# Mutations in a minibinder against an ArsR family regulator

The target was an ArsR family transcriptional regulator from Bacillota.

Target sequence: MGMQDTLRAIADPTRREILNLLKHSRLSAGEICNHFSISDAAVSRHLSVLKDADLIRDEREGKFIYYELNASVLEEIILWISELKGEDDYDQTT

Starting binder sequence: NDNMTSAQKSARATADLHRALELFEQVQSIERYGGDEAVYRRAVSEAMDLLLEALRLILERLYEPQ

Predicted structure:
Amino acid sequence: MGMQDTLRAIADPTRREILNLLKHSRLSAGEICNHFSISDAAVSRHLSVLKDADLIRDEREGKFIYYELNASVLEEIILWISELKGEDDYDQTT
Amino acid sequence: NDNMTSAQKSARATADLHRALELFEQVQSIERYGGDEAVYRRAVSEAMDLLLEALRLILERLYEPQ
Repeated sequence: MGMQDTLRAIADPTRREILNLLKHSRLSAGEICNHFSISDAAVSRHLSVLKDADLIRDEREGKFIYYELNASVLEEIILWISELKGEDDYDQTT
Repeated sequence: NDNMTSAQKSARATADLHRALELFEQVQSIERYGGDEAVYRRAVSEAMDLLLEALRLILERLYEPQ
């Protein structure tokens, strides 16, 4: 998974709202769908994008799948960018 | 500005990420077809700044207590 794919995954405001719902507890797909007016299939597609970007994890419990936030991926990207920016940072004052 | 609402933060992050992705396309075009070095460096620097701002806003909201 490349950095551009992760950035594309979080550029969608619906996907960011899904992440925000998950910040306090894990949720089933049904519970997530209840927060949106879009179809269940559309929510499932958003969850697949987030899962493929490793931004959420899933676990089957009985007949339901539960999702949990994995924000460490975003933190790793921030650290990587911050280190590159620091290495390129120089100040010329005249 | 620390007084942005959650909706304003979300809109800013969306705009920042879309702009950063556009800048990466410009960078890739300059790498492939050539172009002004100063434009290239500015595009890279701006894209990195936008990414840091957008990700900070997203993480701040995710870790902010209700």

Every structure and every effect on binding described here was predicted by a computer model rather than measured.

## Leu62 to Phe

When Leu62 to Phe was put into the starting binder, predicted affinity for the target fell. Leu62, in the binder's second helix, had rested against the target's Leu19 and Asn20, whereas the mutant could not be placed reliably on the target. Phenylalanine is also hydrophobic, but its broad, rigid ring may have fitted this site poorly. The starting design remained the running best.

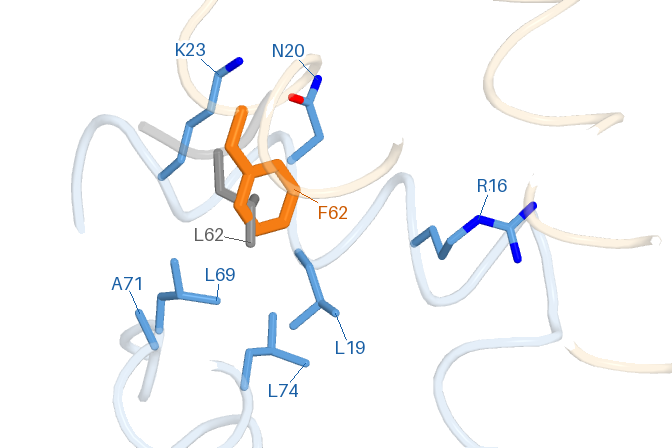
Binder Leu62 (gray) to Phe (orange), with target residues in blue, including Leu19, Asn20 and Leu69. Dashes in these pictures mark polar contacts in a single prediction; the text follows the consensus of the predictions, so the two can differ.

## Leu62 to Met

For this binder, Leu62 to Met was predicted to hinder binding. Again, no dependable bound structure emerged to show what became of the packing on target Leu19 and Asn20. Methionine is close to leucine in size but unbranched and more flexible, so the two mutants together suggested that shape mattered here as well as hydrophobicity. Leu62 stayed.

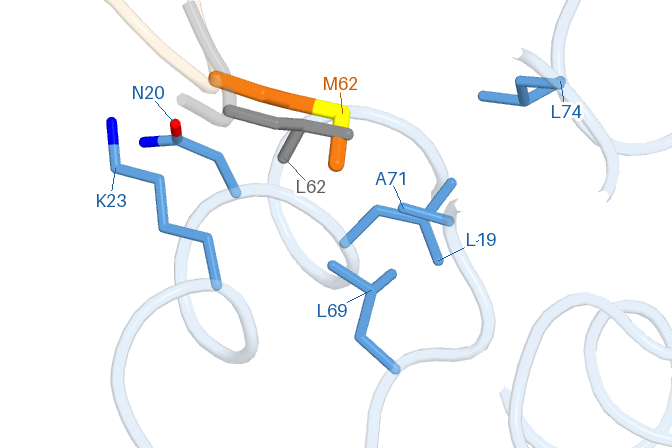
Binder Leu62 to Met, with target residues including Leu19, Asn20 and Leu69.

## Glu64 to Ser

There was reason to expect that Glu64 to Ser made binding stronger. In the loop after the binder's second helix, Glu64 had only grazed target Lys23, while Ser64 formed a backbone hydrogen bond with it. Because that bond involved the main chain, the smaller residue may have helped by letting the loop settle against the target. This mutant became the running best.

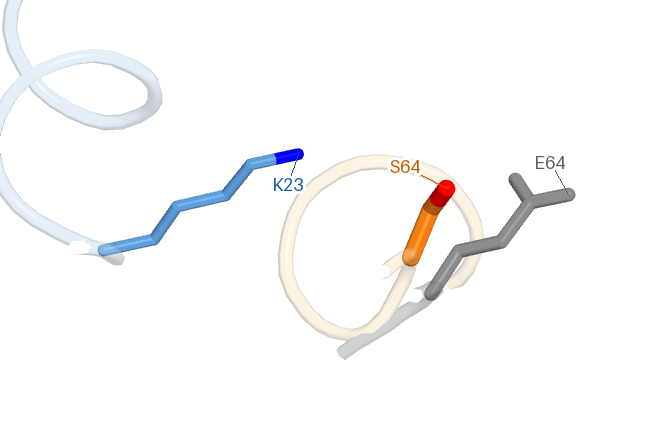
Binder Glu64 to Ser, with target Lys23.

## Ser10 to Trp

When introduced into the running best, Ser10 to Trp severely impaired predicted binding. Ser10, in the binder's first helix, had held target Arg16 through both backbone and side-chain hydrogen bonds. The mutant had no convincing bound arrangement, plausibly because a bulky indole could neither fit there nor stand in for the small hydroxyl. Ser10 was kept.

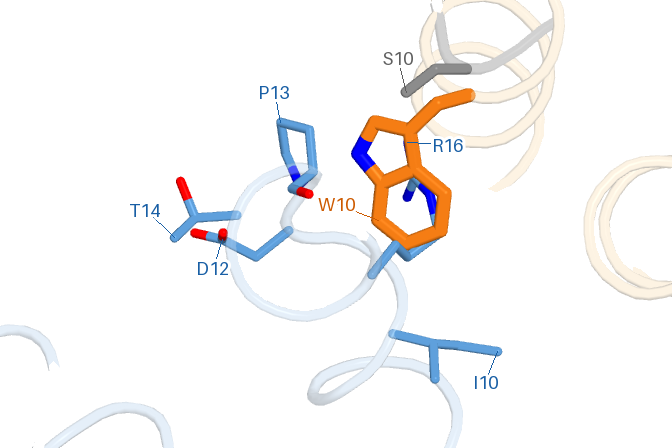
Binder Ser10 to Trp, overlaid on the earlier design's pose, with target residues including Pro13 and Arg16.

## Arg61 to Ala

In the model, Arg61 to Ala seemed to hurt binding badly. From the binder's second helix, Arg61 had made a salt bridge with target Glu17, packed against and hydrogen-bonded to Asn20, and formed a backbone hydrogen bond with Lys23. The mutant's placement was uncertain, but alanine lacks both the charge and the reach of arginine, which probably explained the loss. Arg61 was retained.

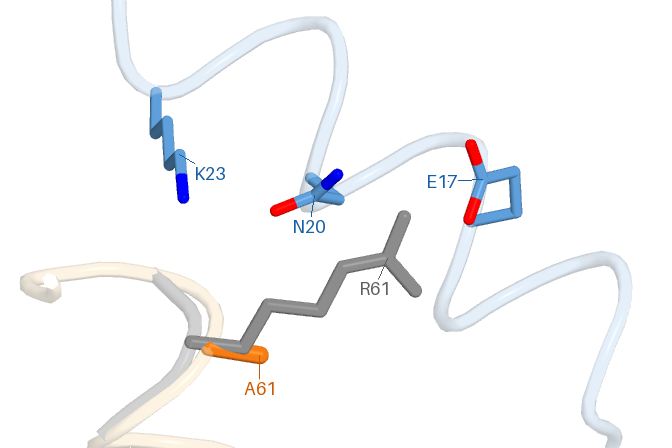
Binder Arg61 to Ala, with target Glu17, Asn20 and Lys23.

## Phe24 to Ile

With Phe24 to Ile in the binder, predicted affinity rose sharply. Phe24, in the first helix, had leaned on target Met3, and Ile24 packed against the neighbouring Gln4 instead. A compact, branched side chain may have sat more comfortably against this target helix than an aromatic ring, although the change of partner alone did not explain so large a gain. The running best now carried Ile24 and Ser64.

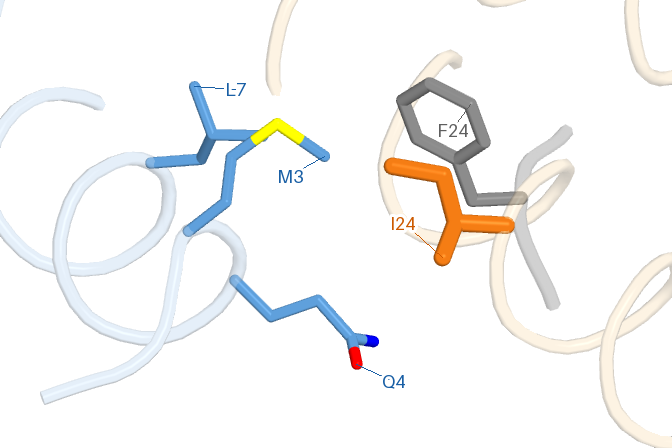
Binder Phe24 to Ile, with target Met3, Gln4 and Leu7.

## Gln66 to Asn

Gln66 to Asn was expected to make binding neither stronger nor weaker. The binder's last residue only brushed target Lys23 and His24, both before and after the mutation. Shortening an amide side chain so loosely involved in the interface presumably changed little, and the running best stood.

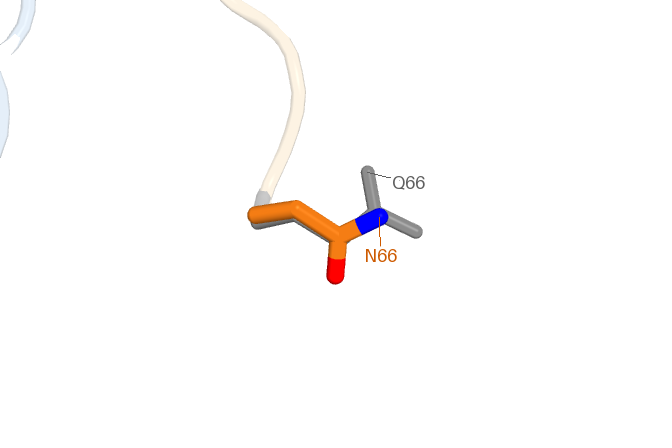
Binder Gln66 to Asn, with no target residue near enough to be drawn.

## Ile24 to Gln

Once introduced, Ile24 to Gln impaired modelled binding. The binder's Ile24 had packed against target Gln4, and the new glutamine hydrogen-bonded to that residue instead. A new hydrogen bond need not be a net gain, since polar groups give up bonds with water to form it, and here it apparently did not repay the lost packing. Ile24 stayed.

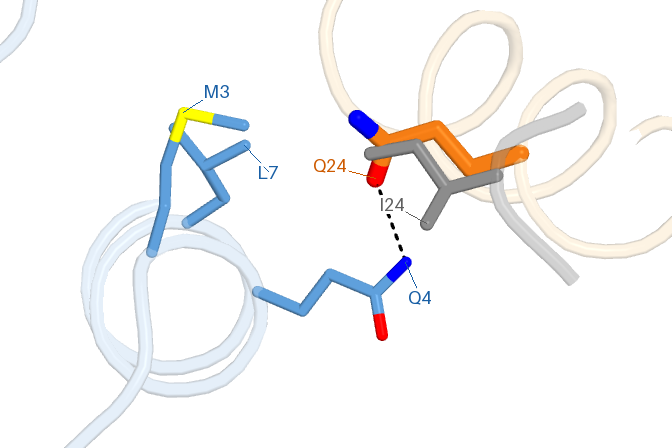
Binder Ile24 to Gln, with target Met3, Gln4 and Leu7.

## Ile24 to Lys

Judging by the prediction, Ile24 to Lys hurt binding greatly. Where isoleucine had packed on target Gln4, lysine left the model without a trustworthy complex. A long, charged side chain probably suited this site poorly, and the positive charge of nearby target Arg8 may have added repulsion. The mutation was dropped.

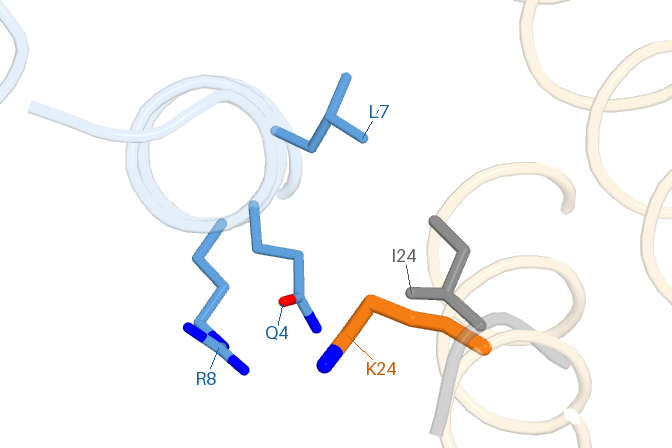
Binder Ile24 to Lys, overlaid on the earlier design's pose, with target Gln4, Leu7 and Arg8.

## Val39 to Lys

When Val39 to Lys was put into the binder, computed affinity held. Position 39 lay in the second helix, and neither residue made a lasting contact with the target. That probably explained why even a switch from hydrophobic to charged was tolerated. The running best kept Val39.

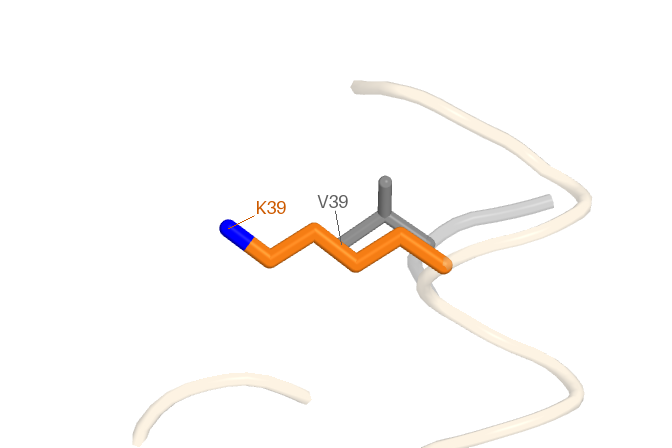
Binder Val39 to Lys, with no target residue close enough to show.

## Leu55 to Ala

For this binder, Leu55 to Ala strongly hindered predicted binding. Leu55, in the second helix, had nestled against target Ile77 and Ile78, and the mutant could not be positioned with any certainty. Cutting leucine back to a methyl group likely left a gap over this hydrophobic stretch of target helix. Leu55 was retained.

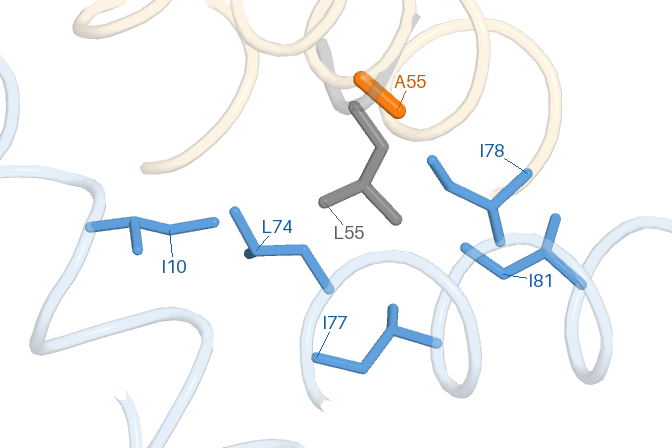
Binder Leu55 to Ala, with target residues including Ile77, Ile78 and Ile81.

## Leu59 to Met

There was reason to expect that Leu59 to Met left binding about as strong as before. From the binder's second helix, methionine packed against target Leu74, Glu75 and Ile78, as leucine had, although binder Tyr63 lost its packing on Glu75. This site appeared more forgiving of methionine than position 62. With no clear gain, Leu59 stayed.

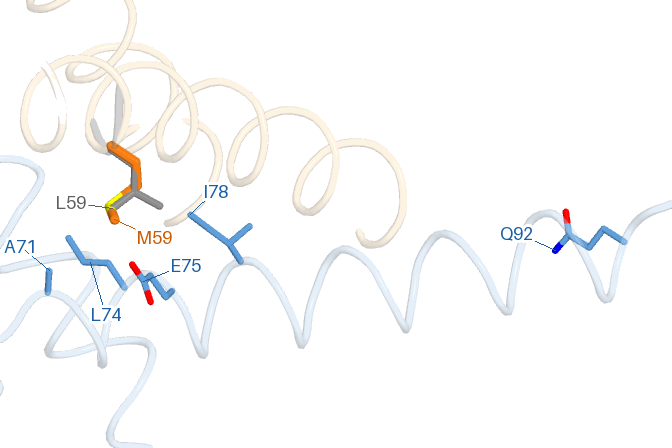
Binder Leu59 to Met, with target residues including Leu74, Glu75 and Ile78.

## Ser10 to Asp

When introduced into the running best, Ser10 to Asp had little effect on predicted binding. Aspartate kept the backbone hydrogen bond to target Arg16 and replaced the side-chain hydrogen bond with a salt bridge, but it also brought negative charge close to target Glu17. Elsewhere, binder Arg61 gained a hydrogen bond to target Asn20, and binder Tyr63 gained packing on target Ala71. Gains and costs may have cancelled, and Ser10 remained.

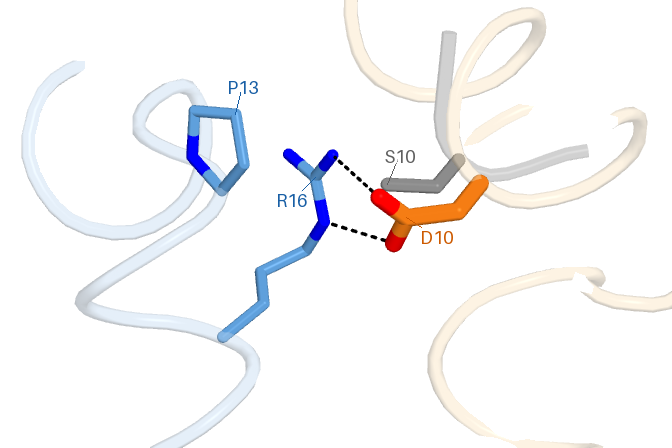
Binder Ser10 to Asp, with target Pro13 and Arg16.

## Leu51 to Ile

In the model, Leu51 to Ile seemed to help binding. Both residues, in the binder's second helix, packed against target Leu7 and Ile81, while binder Leu59 lost its packing on target Glu75 in the mutant. These contacts did not explain the gain, though moving the side chain's branch nearer the backbone may have refined the fit. Ile51 joined Ile24 and Ser64 in the running best.

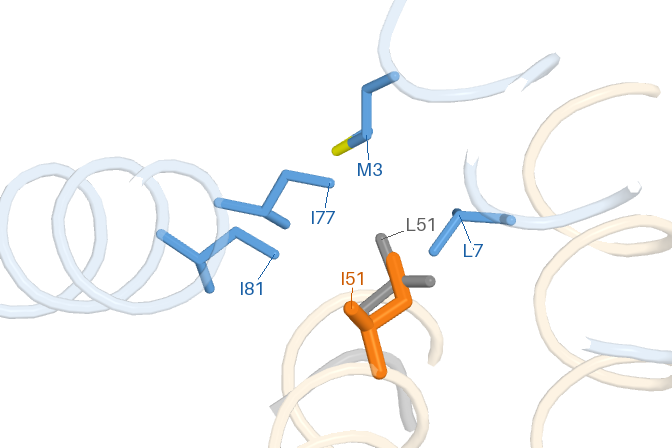
Binder Leu51 to Ile, with target Met3, Leu7, Ile77 and Ile81.

## Ser10 to Arg

With Ser10 to Arg in the binder, predicted affinity fell steeply. Serine had hydrogen-bonded to target Arg16, but the mutant yielded no reliable complex. Arginine would have put a positive charge beside that target arginine. Since the uncharged tryptophan had also fared very badly and the short aspartate had been tolerated, bulk probably mattered too. Ser10 was kept.

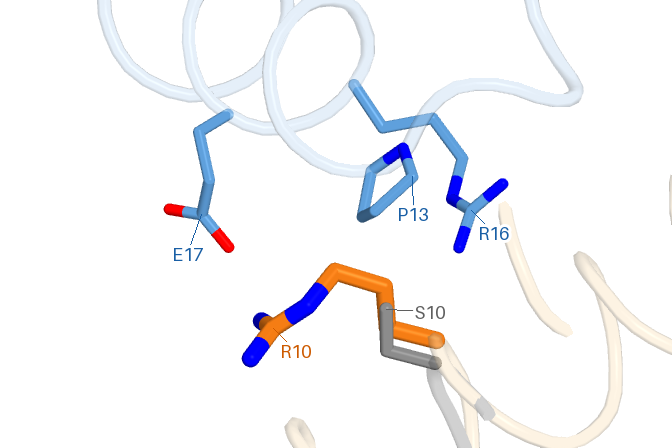
Binder Ser10 to Arg, overlaid on the earlier design's pose, with target Pro13, Arg16 and Glu17.

## Gln66 to Tyr

For this binder, Gln66 to Tyr was predicted to be binding-neutral. Like glutamine, the terminal tyrosine made only glancing contact with target Lys23 and His24. Binder Leu21 picked up packing on target Gln4, without evident benefit. The chain's end seemed indifferent to side-chain size, and Gln66 stayed.

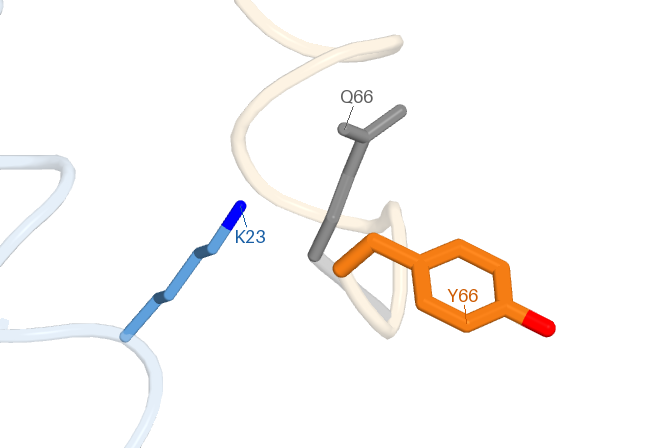
Binder Gln66 to Tyr, with target Lys23.

## Ser10 to Asp, with Ile51 present

Ser10 to Asp, now made in the binder carrying Ile51, was expected to make binding neither stronger nor weaker. Aspartate again kept the backbone hydrogen bond and formed a salt bridge with target Arg16, this time without a close approach to Glu17. Repulsion alone was therefore unlikely to explain the earlier tie, and the salt bridge may simply have been worth no more than serine's hydrogen bond. The running best was unchanged.

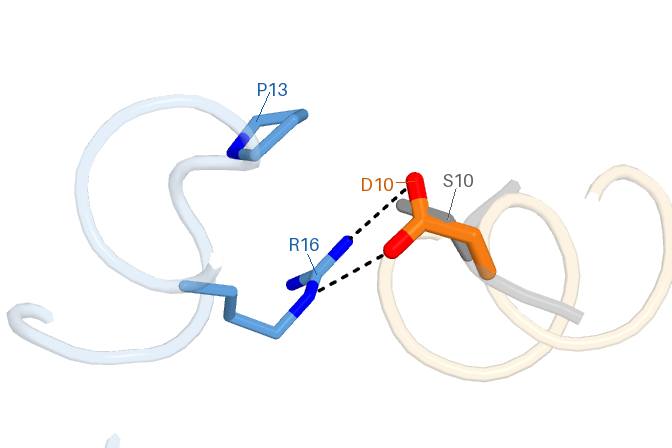
Binder Ser10 to Asp, shown beside target Pro13 and Arg16.

## Arg41 to Leu

When introduced into this binder, Arg41 to Leu had no appreciable effect on computed binding. Arg41, in the second helix, had scarcely reached Gln92 in a target loop, and leucine made no persistent contact at all. There was apparently little to lose here, and the mutation was not carried forward.

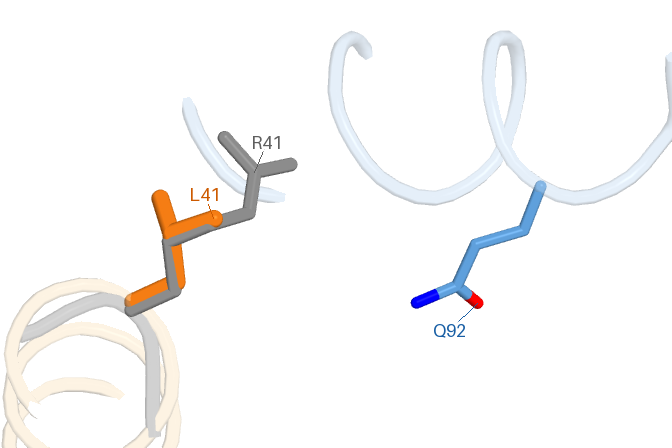
Binder Arg41 to Leu, with target Gln92.

## The best design in the series

The overall best combined Phe24 to Ile, Leu51 to Ile and Glu64 to Ser. Its predicted binding ranked far above that of the starting design, and its interface was modelled with confidence.

Final binder sequence: NDNMTSAQKSARATADLHRALELIEQVQSIERYGGDEAVYRRAVSEAMDLILEALRLILERLYSPQ

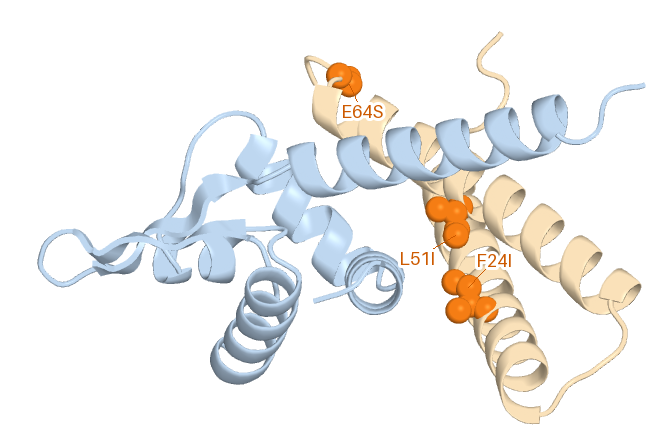
The whole final complex, with the target in pale blue, the binder in pale orange and the mutated side chains Ile24, Ile51 and Ser64 as orange spheres.

## What this target wants from a binder

The predictions favored aliphatic side chains against the target's helices. In the binder's second helix, Met48, Ile51, Leu52, Leu55 and Leu59 covered target Leu74, Ile77, Ile78 and Ile81, while binder Leu17, Leu21 and Ile58 packed around target Leu7 and Ile10. Among the residues tried, the model preferred isoleucine at binder positions 24 and 51 and leucine at 55 and 62, and it accepted leucine or methionine at 59.

Around that core, the predictions favored polar partners: a short serine or aspartate at binder position 10 for target Arg16, arginine at 61 for target Glu17 and Asn20, and serine at 64 for a backbone hydrogen bond with target Lys23. Binder Thr14, Gln28, Asp49 and Tyr63 made further polar contacts, with target Arg16, Gln4, Lys85 and Glu75 respectively, though no mutant tested their value. Mutations at binder positions 39, 41 and 66 made little difference.

The changes to avoid in the binder, according to the predictions, were a bulky residue at 10, an aromatic, polar or positively charged one at 24, phenylalanine or methionine at 62, and trimming Leu55 or Arg61 to alanine.